A glutamate on one helix of a bacterial HTH cro/C1-type domain-containing protein stood out in the site covered by an antibody Fv, ringed by side chains of the light chain.

Target sequence: MITELNNKQQSKADKELAAYRLRQARIDAGYPTANHASVSFGWSIKTYLQHEEAKRPFNAETALKYSKAFKVSSVWLLGGNADV

Starting Fv, numbered sequentially along each chain: VH: DVQLQESGPSLVKPSQTLSLTCSVTGDSVSSRWWSWIRKFPGNRLEYMGYVLKNGDTYYNPSLKSRISITRDTSKNQYYLDLNSVTTEDTATYYCANSSYDYWGQGTLVTVSA VL: DIVLTQSPATLSVTPGNSVSLSCRASQSISRELHWYQQKSHESPRLLIKYASERASGIPSRFRGRGRGTRFRLSINSVETEDFGMYFCQQIYDNPITFGGGTKLEIK

The two are predicted to dock like this:
Amino acid sequence: MITELNNKQQSKADKELAAYRLRQARIDAGYPTANHASVSFGWSIKTYLQHEEAKRPFNAETALKYSKAFKVSSVWLLGGNADV
Amino acid sequence: DVQLQESGPSLVKPSQTLSLTCSVTGDSVSSRWWSWIRKFPGNRLEYMGYVLKNGDTYYNPSLKSRISITRDTSKNQYYLDLNSVTTEDTATYYCANSSYDYWGQGTLVTVSA
Amino acid sequence: DIVLTQSPATLSVTPGNSVSLSCRASQSISRELHWYQQKSHESPRLLIKYASERASGIPSRFRGRGRGTRFRLSINSVETEDFGMYFCQQIYDNPITFGGGTKLEIK
Repeated sequence: MITELNNKQQSKADKELAAYRLRQARIDAGYPTANHASVSFGWSIKTYLQHEEAKRPFNAETALKYSKAFKVSSVWLLGGNADV
Repeated sequence: DVQLQESGPSLVKPSQTLSLTCSVTGDSVSSRWWSWIRKFPGNRLEYMGYVLKNGDTYYNPSLKSRISITRDTSKNQYYLDLNSVTTEDTATYYCANSSYDYWGQGTLVTVSA
Repeated sequence: DIVLTQSPATLSVTPGNSVSLSCRASQSISRELHWYQQKSHESPRLLIKYASERASGIPSRFRGRGRGTRFRLSINSVETEDFGMYFCQQIYDNPITFGGGTKLEIK
């Protein structure tokens, strides 16, 4: 019971951290609007904004896509501590 | 602490070029992207454009290619040039950073014959 | 261009009372909306980022909400320093646009 609640709280925190880092990476990469970024890279803006809003987590394949676009580590983007 | 300050003429004649400077302290012009925004009489705000870290620019189409935003990284400044001004370009001009939490104090530019 | 319509144009309030300001977008902009305060002879001050995130140093009496096309800024227990202009800004698409503003004035 307590472990289950802690896992849910940690998973929510992980999703929110990834969403926060994604937004910061976009802004720092020079994309002031989400539509500009999405059009530039051929992404669905609806899906992209769900990731930035922490409505949906994004997986490692998607993180790699974002990391190449915004020139950040995909591991860092997903909440990791190391920049490789 | 980041500070931005606009400078330039307060009076420009119609058909001339309006040129403004934004001086940045507390951050590097080359490490961020930077904006120009203006406020007309009657409290209407217009986003004019921005310059990115790599030097690429975006300009509001409403300005019909009259606008140029450039920078000088050695002086830590970026610039606004607005060509062929009319009295309708009378406004207070602001520079702002990429997250909009730092703005210059604004400079009123009047376009009058 | 995405049009932001702010209402009311002017809102009169007695200090201590609460108010709510409206911003409506001509198309869905998700949560890509900022709110600013601008007092006479001052620069705009960022209040709320991304519809609901208070900017650094903004008192908790300022609260934003909304998604899609309808957004509101609430000010609980208005203080005398809160009077001035309020603008919404969309950062969903270029050109970035602002609303026409709401003037908050003393009743």

All structures and outcomes here were computed, and none was tested at the bench.

That glutamate, target Glu53, hydrogen-bonded to light Ser30 and formed a salt bridge with light Arg67. Light Glu53, a different residue, paired with target Arg23, while the heavy chain covered the target's Gly30–Pro32 loop. Each mutant was compared with the baseline, the best design up to then.

Light Arg31Leu with light Tyr50Ile was predicted to bind far worse than the starting baseline. The CDR-L1 arginine had rested against target Glu53, though near the like charge of target Arg23, and the CDR-L2 tyrosine had lain against Arg23. The mutant could not be placed reliably, so neither loss could be singled out.

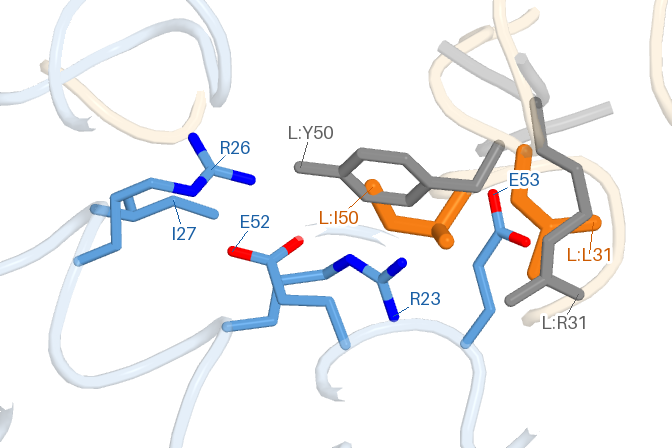
Light Arg31Leu and Tyr50Ile near target Arg23 and Glu53, with old side chains gray, new ones orange and target residues blue. Each close-up shows one of several predicted models, with close polar atoms joined by dashes; the text follows the consensus of the predictions, so the two can differ.

Swapping in heavy Tyr50Asn and light Asp93Ser left a predicted binder about as good as the baseline, which stayed. The smaller asparagine in CDR-H2 only grazed target Pro32, and the CDR-L3 serine touched target Asn35 without the aspartate's hydrogen bond. Neither lost interaction seemed essential.

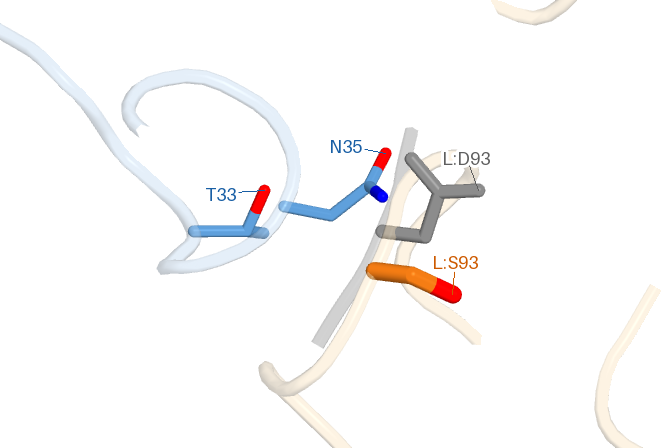
Light Asp93Ser beside target Thr33 and Asn35.

Modelled binding after heavy Trp33Thr and light Ile91Thr was on par with the baseline, and neither was kept. In CDR-H1, threonine hydrogen-bonded to the backbone of target Gly30 instead of Ile27 and gave up contact with Pro32. Heavy Tyr50 gained a bond to target His36, perhaps compensating. Light position 91 still only brushed the target.

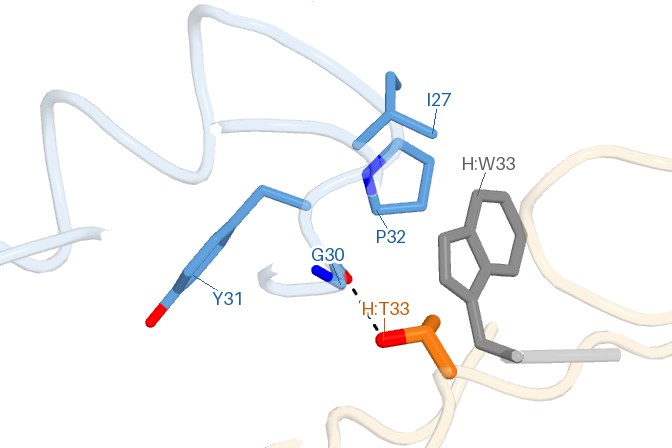
Heavy Trp33Thr near target Ile27, Gly30 and Pro32.

Heavy Asp101Asn had a favorable predicted effect and entered the baseline. Neither side chain at this CDR-H3 position touched the target steadily, so contacts did not explain the gain from removing the charge.

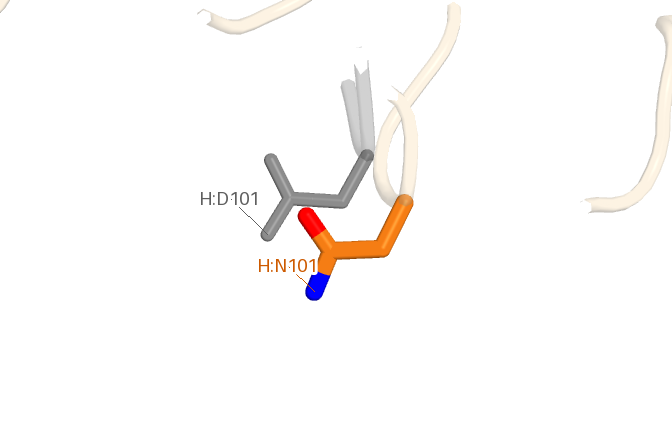
Heavy Asp101Asn, with no target residue close enough to draw.

Light Glu32Ser with light Asp93Ser was computed to bind better, and both were carried forward. The CDR-L1 glutamate's initial salt bridge to target Arg26 was already absent from this baseline, where it lay against target Leu49 near acidic Glu52 and Glu53. Serine hardly reached Leu49 but removed that like charge, plausibly relieving repulsion. Light Arg31 gained a backbone hydrogen bond to target Glu53, while position 93 again lost its bond to target Asn35.

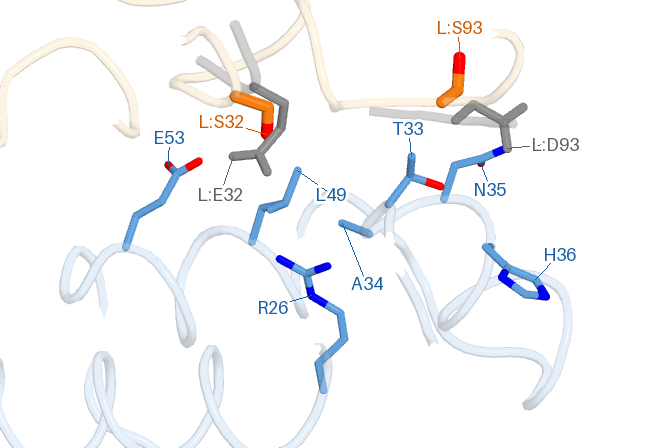
Light Glu32Ser and Asp93Ser near target Asn35, Leu49 and Glu53.

Introducing heavy Trp33Ile and light Ile91Asn left a far weaker predicted binder. No dependable complex emerged. Isoleucine lacked the indole that had bonded to the backbone of target Ile27 and covered Gly30 and Pro32, but a small threonine had been tolerated there, so lost bulk alone was an inadequate explanation.

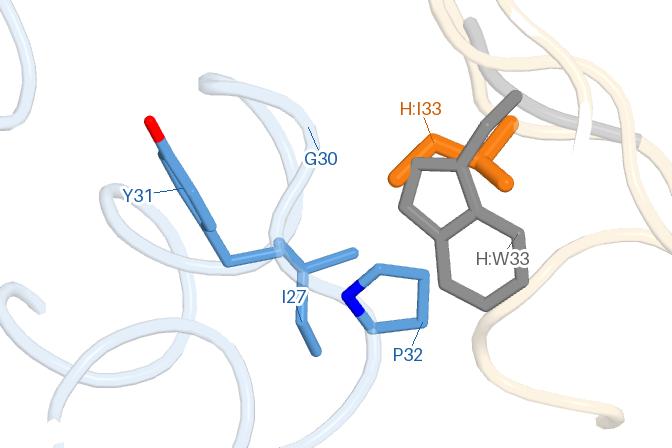
Heavy Trp33Ile near target Ile27, Gly30 and Pro32.

Predicted binding after heavy Ser98Arg and light Ile91Val was far worse than the baseline's. Both original residues had only skimmed the target, the CDR-H3 serine at Ile27 and the isoleucine at Pro32 to Ala34. A long, charged arginine may have been hard to accommodate, but the complex was too uncertain to show it.

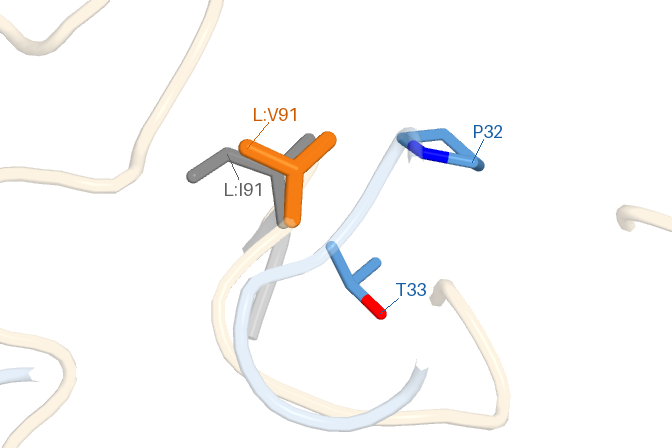
Light Ile91Val beside target Pro32 and Thr33.

Light Ser32Gln with light Ala55Val had a strongly favorable computed effect, and both joined the baseline. Glutamine restored contact with target Leu49 and hydrogen-bonded to target Glu53, offering glutamate's reach with a neutral amide suited to an acidic patch. Position 55 in CDR-L2 made no lasting target contact before or after, so glutamine was the likelier contributor, though it was not tested alone.

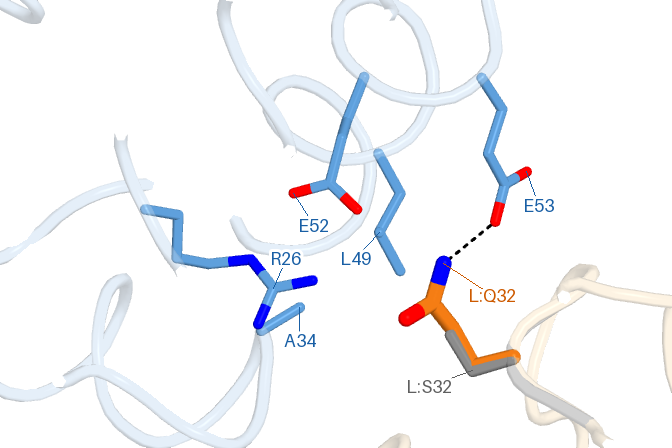
Light Ser32Gln beside target Leu49, Glu52 and Glu53.

Light Glu53Gln with light Ser93Tyr was predicted to bind far worse than the baseline. The first mutation removed the charge that paired with target Arg23, and the second put a large ring where serine had met target Asn35. Either could have been costly, and no trustworthy arrangement was found.

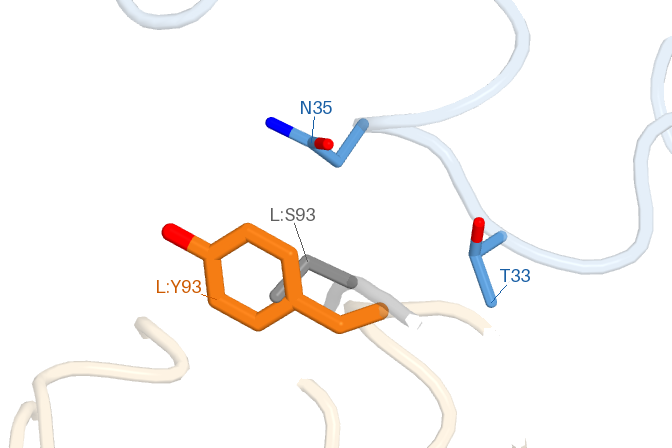
Light Ser93Tyr beside target Thr33 and Asn35.

Swapping in light Tyr50Gln left a weaker predicted binder. Glutamine still lay against target Arg23, but a flexible amide was probably a poorer partner for the guanidinium group than tyrosine's broad, electron-rich ring.

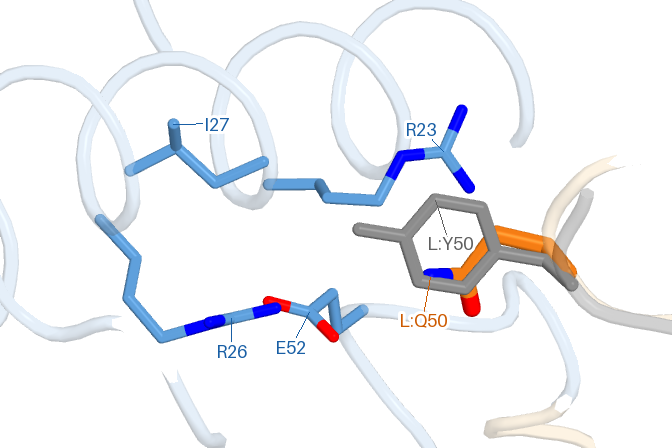
Light Tyr50Gln near target Arg23, Arg26 and Glu52.

Modelled binding after light Ser30Arg and light Ile91Ser was far worse than the baseline's. Arginine turned a hydrogen bond to target Glu53 into a salt bridge and reached target Leu49, while serine made a backbone bond with target Ala34. However, light Arg31 lost its hold on target Glu53, and heavy Leu52 left target Pro32. The new interactions apparently did not repay those displaced.

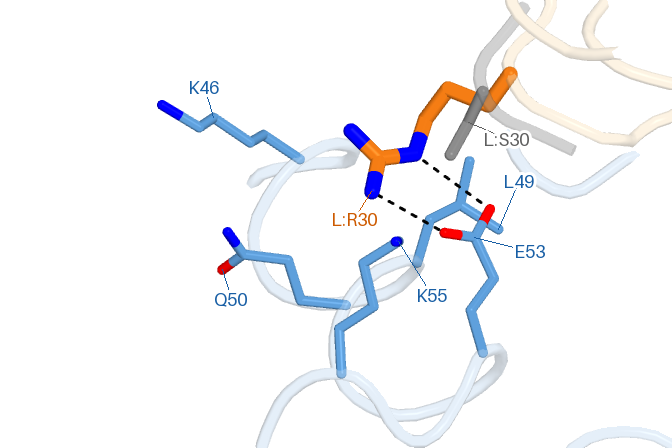
Light Ser30Arg near target Leu49, Glu53 and Lys55.

Heavy Trp33Phe with light Tyr92His was favorable for predicted binding, and the pair entered the baseline. Phenylalanine stayed against target Ile27 and Pro32, without the backbone hydrogen bond or the Gly30 contact. The CDR-L3 histidine kept the backbone bond to target Asn35 and contact with Ile45, while target Leu49 lost this partner and gained light Ser30. The smaller rings may have let the surfaces settle together more comfortably.

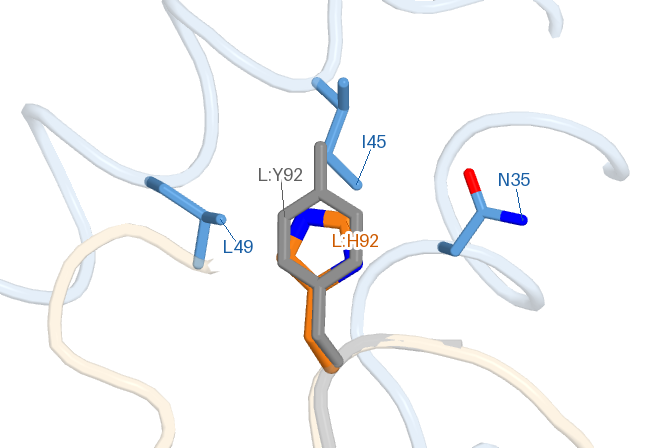
Light Tyr92His beside target Asn35, Ile45 and Leu49.

Light Arg31Asn with light Ser93Arg was computed to bind far worse than the baseline. Both positions kept their contacts, with target Glu53 and Asn35 respectively, but light Ser30 lost target Leu49 and Glu53, and heavy Phe33 lost target Ile27. Removing positive charge beside the acidic patch, or adding bulk beside Asn35, may have shifted the fit.

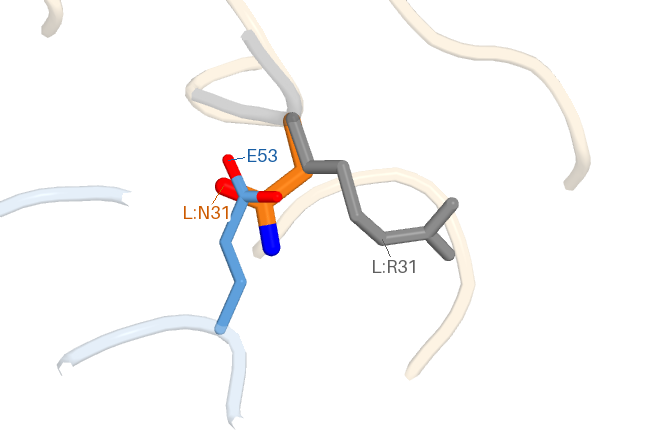
Light Arg31Asn beside target Glu53.

Introducing light Ser93Asp and light Asn94Thr left a far weaker predicted binder. The restored aspartate touched target Asn35 without recovering its hydrogen bond, and position 94 still scarcely met target Thr33. Light Ser30 lost contact with target Leu49, but such small changes did not explain the size of the drop.

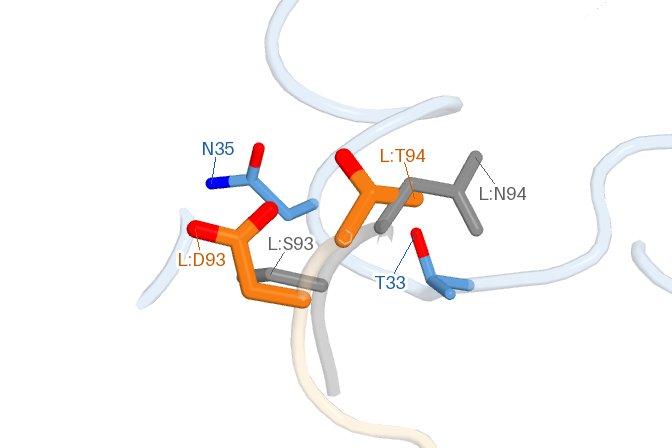
Light Ser93Asp and Asn94Thr beside target Thr33 and Asn35.

Predicted binding after light Ile91Asp and light Ser93Met was far worse than the baseline's. A charge replaced the hydrophobic side chain near target Pro32 to Ala34, and a longer residue replaced the serine at target Asn35. No reliable complex was obtained, leaving the cause unresolved.

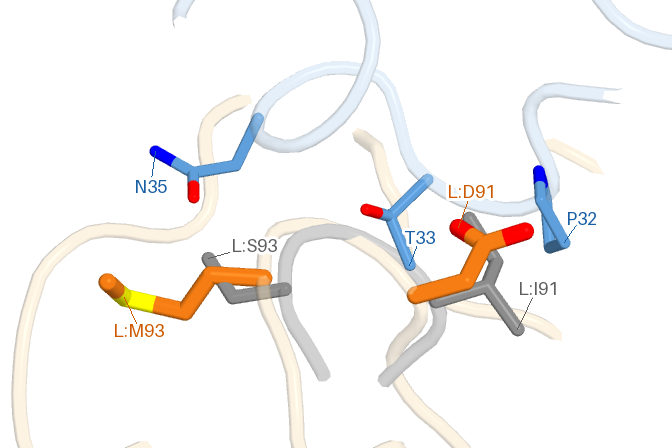
Light Ile91Asp and Ser93Met near target Pro32, Thr33 and Asn35.

Light Tyr50Phe had an unfavorable predicted effect. The ring still met target Arg23, although heavy Leu52 lost contact with target Gly30. Since glutamine had also fallen short, both ring and hydroxyl appeared to matter, even though no hydrogen bond from that hydroxyl to the target was seen.

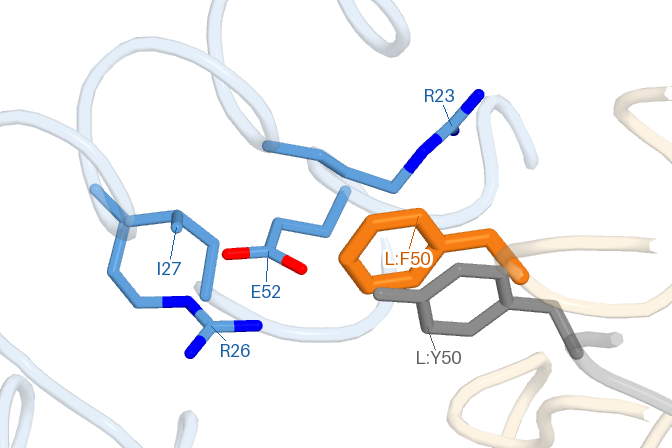
Light Tyr50Phe near target Arg23, Arg26 and Glu52.

The best design carried heavy Trp33Phe and Asp101Asn with light Glu32Gln, Ala55Val, Tyr92His and Asp93Ser. It was predicted to bind far better than the start, through a confidently modelled interface.

Final Fv: VH: DVQLQESGPSLVKPSQTLSLTCSVTGDSVSSRFWSWIRKFPGNRLEYMGYVLKNGDTYYNPSLKSRISITRDTSKNQYYLDLNSVTTEDTATYYCANSSYNYWGQGTLVTVSA VL: DIVLTQSPATLSVTPGNSVSLSCRASQSISRQLHWYQQKSHESPRLLIKYASERVSGIPSRFRGRGRGTRFRLSINSVETEDFGMYFCQQIHSNPITFGGGTKLEIK

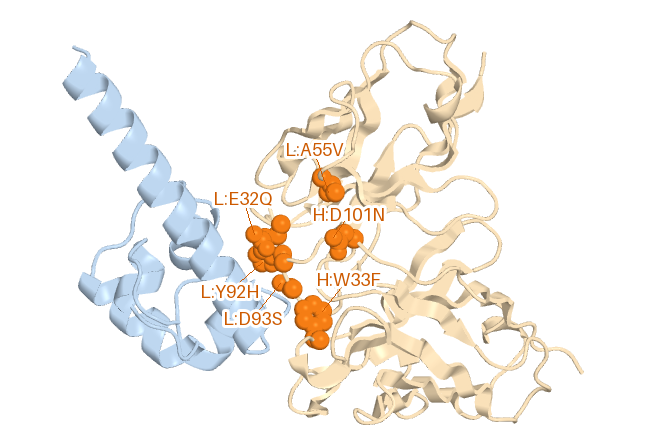
The final complex, with the target pale blue, the binder pale orange and side chains that differ from the start as orange spheres.

Against this target, the predictions favored hydrogen-bond donors and positive charge around target Glu52 and Glu53: serine, arginine and glutamine at light 30 to 32, supported by framework light Arg67. Target Arg23 was best met by tyrosine at light 50, alongside the salt bridge from light Glu53. The target surface from Ile27 to Pro32 suited phenylalanine at heavy 33 and leucine at heavy 52, while target Asn35 and Ile45 suited histidine at light 92 beside a small serine at 93. Away from the contacts, asparagine was preferred to aspartate at heavy 101.

The predictions argued most directly against replacing light Tyr50. More tentatively, because these mutations came in pairs, they disfavored an acid at light 32, large residues at light 30 or 93, loss of light Arg31 or light Glu53, and most replacements of light Ile91.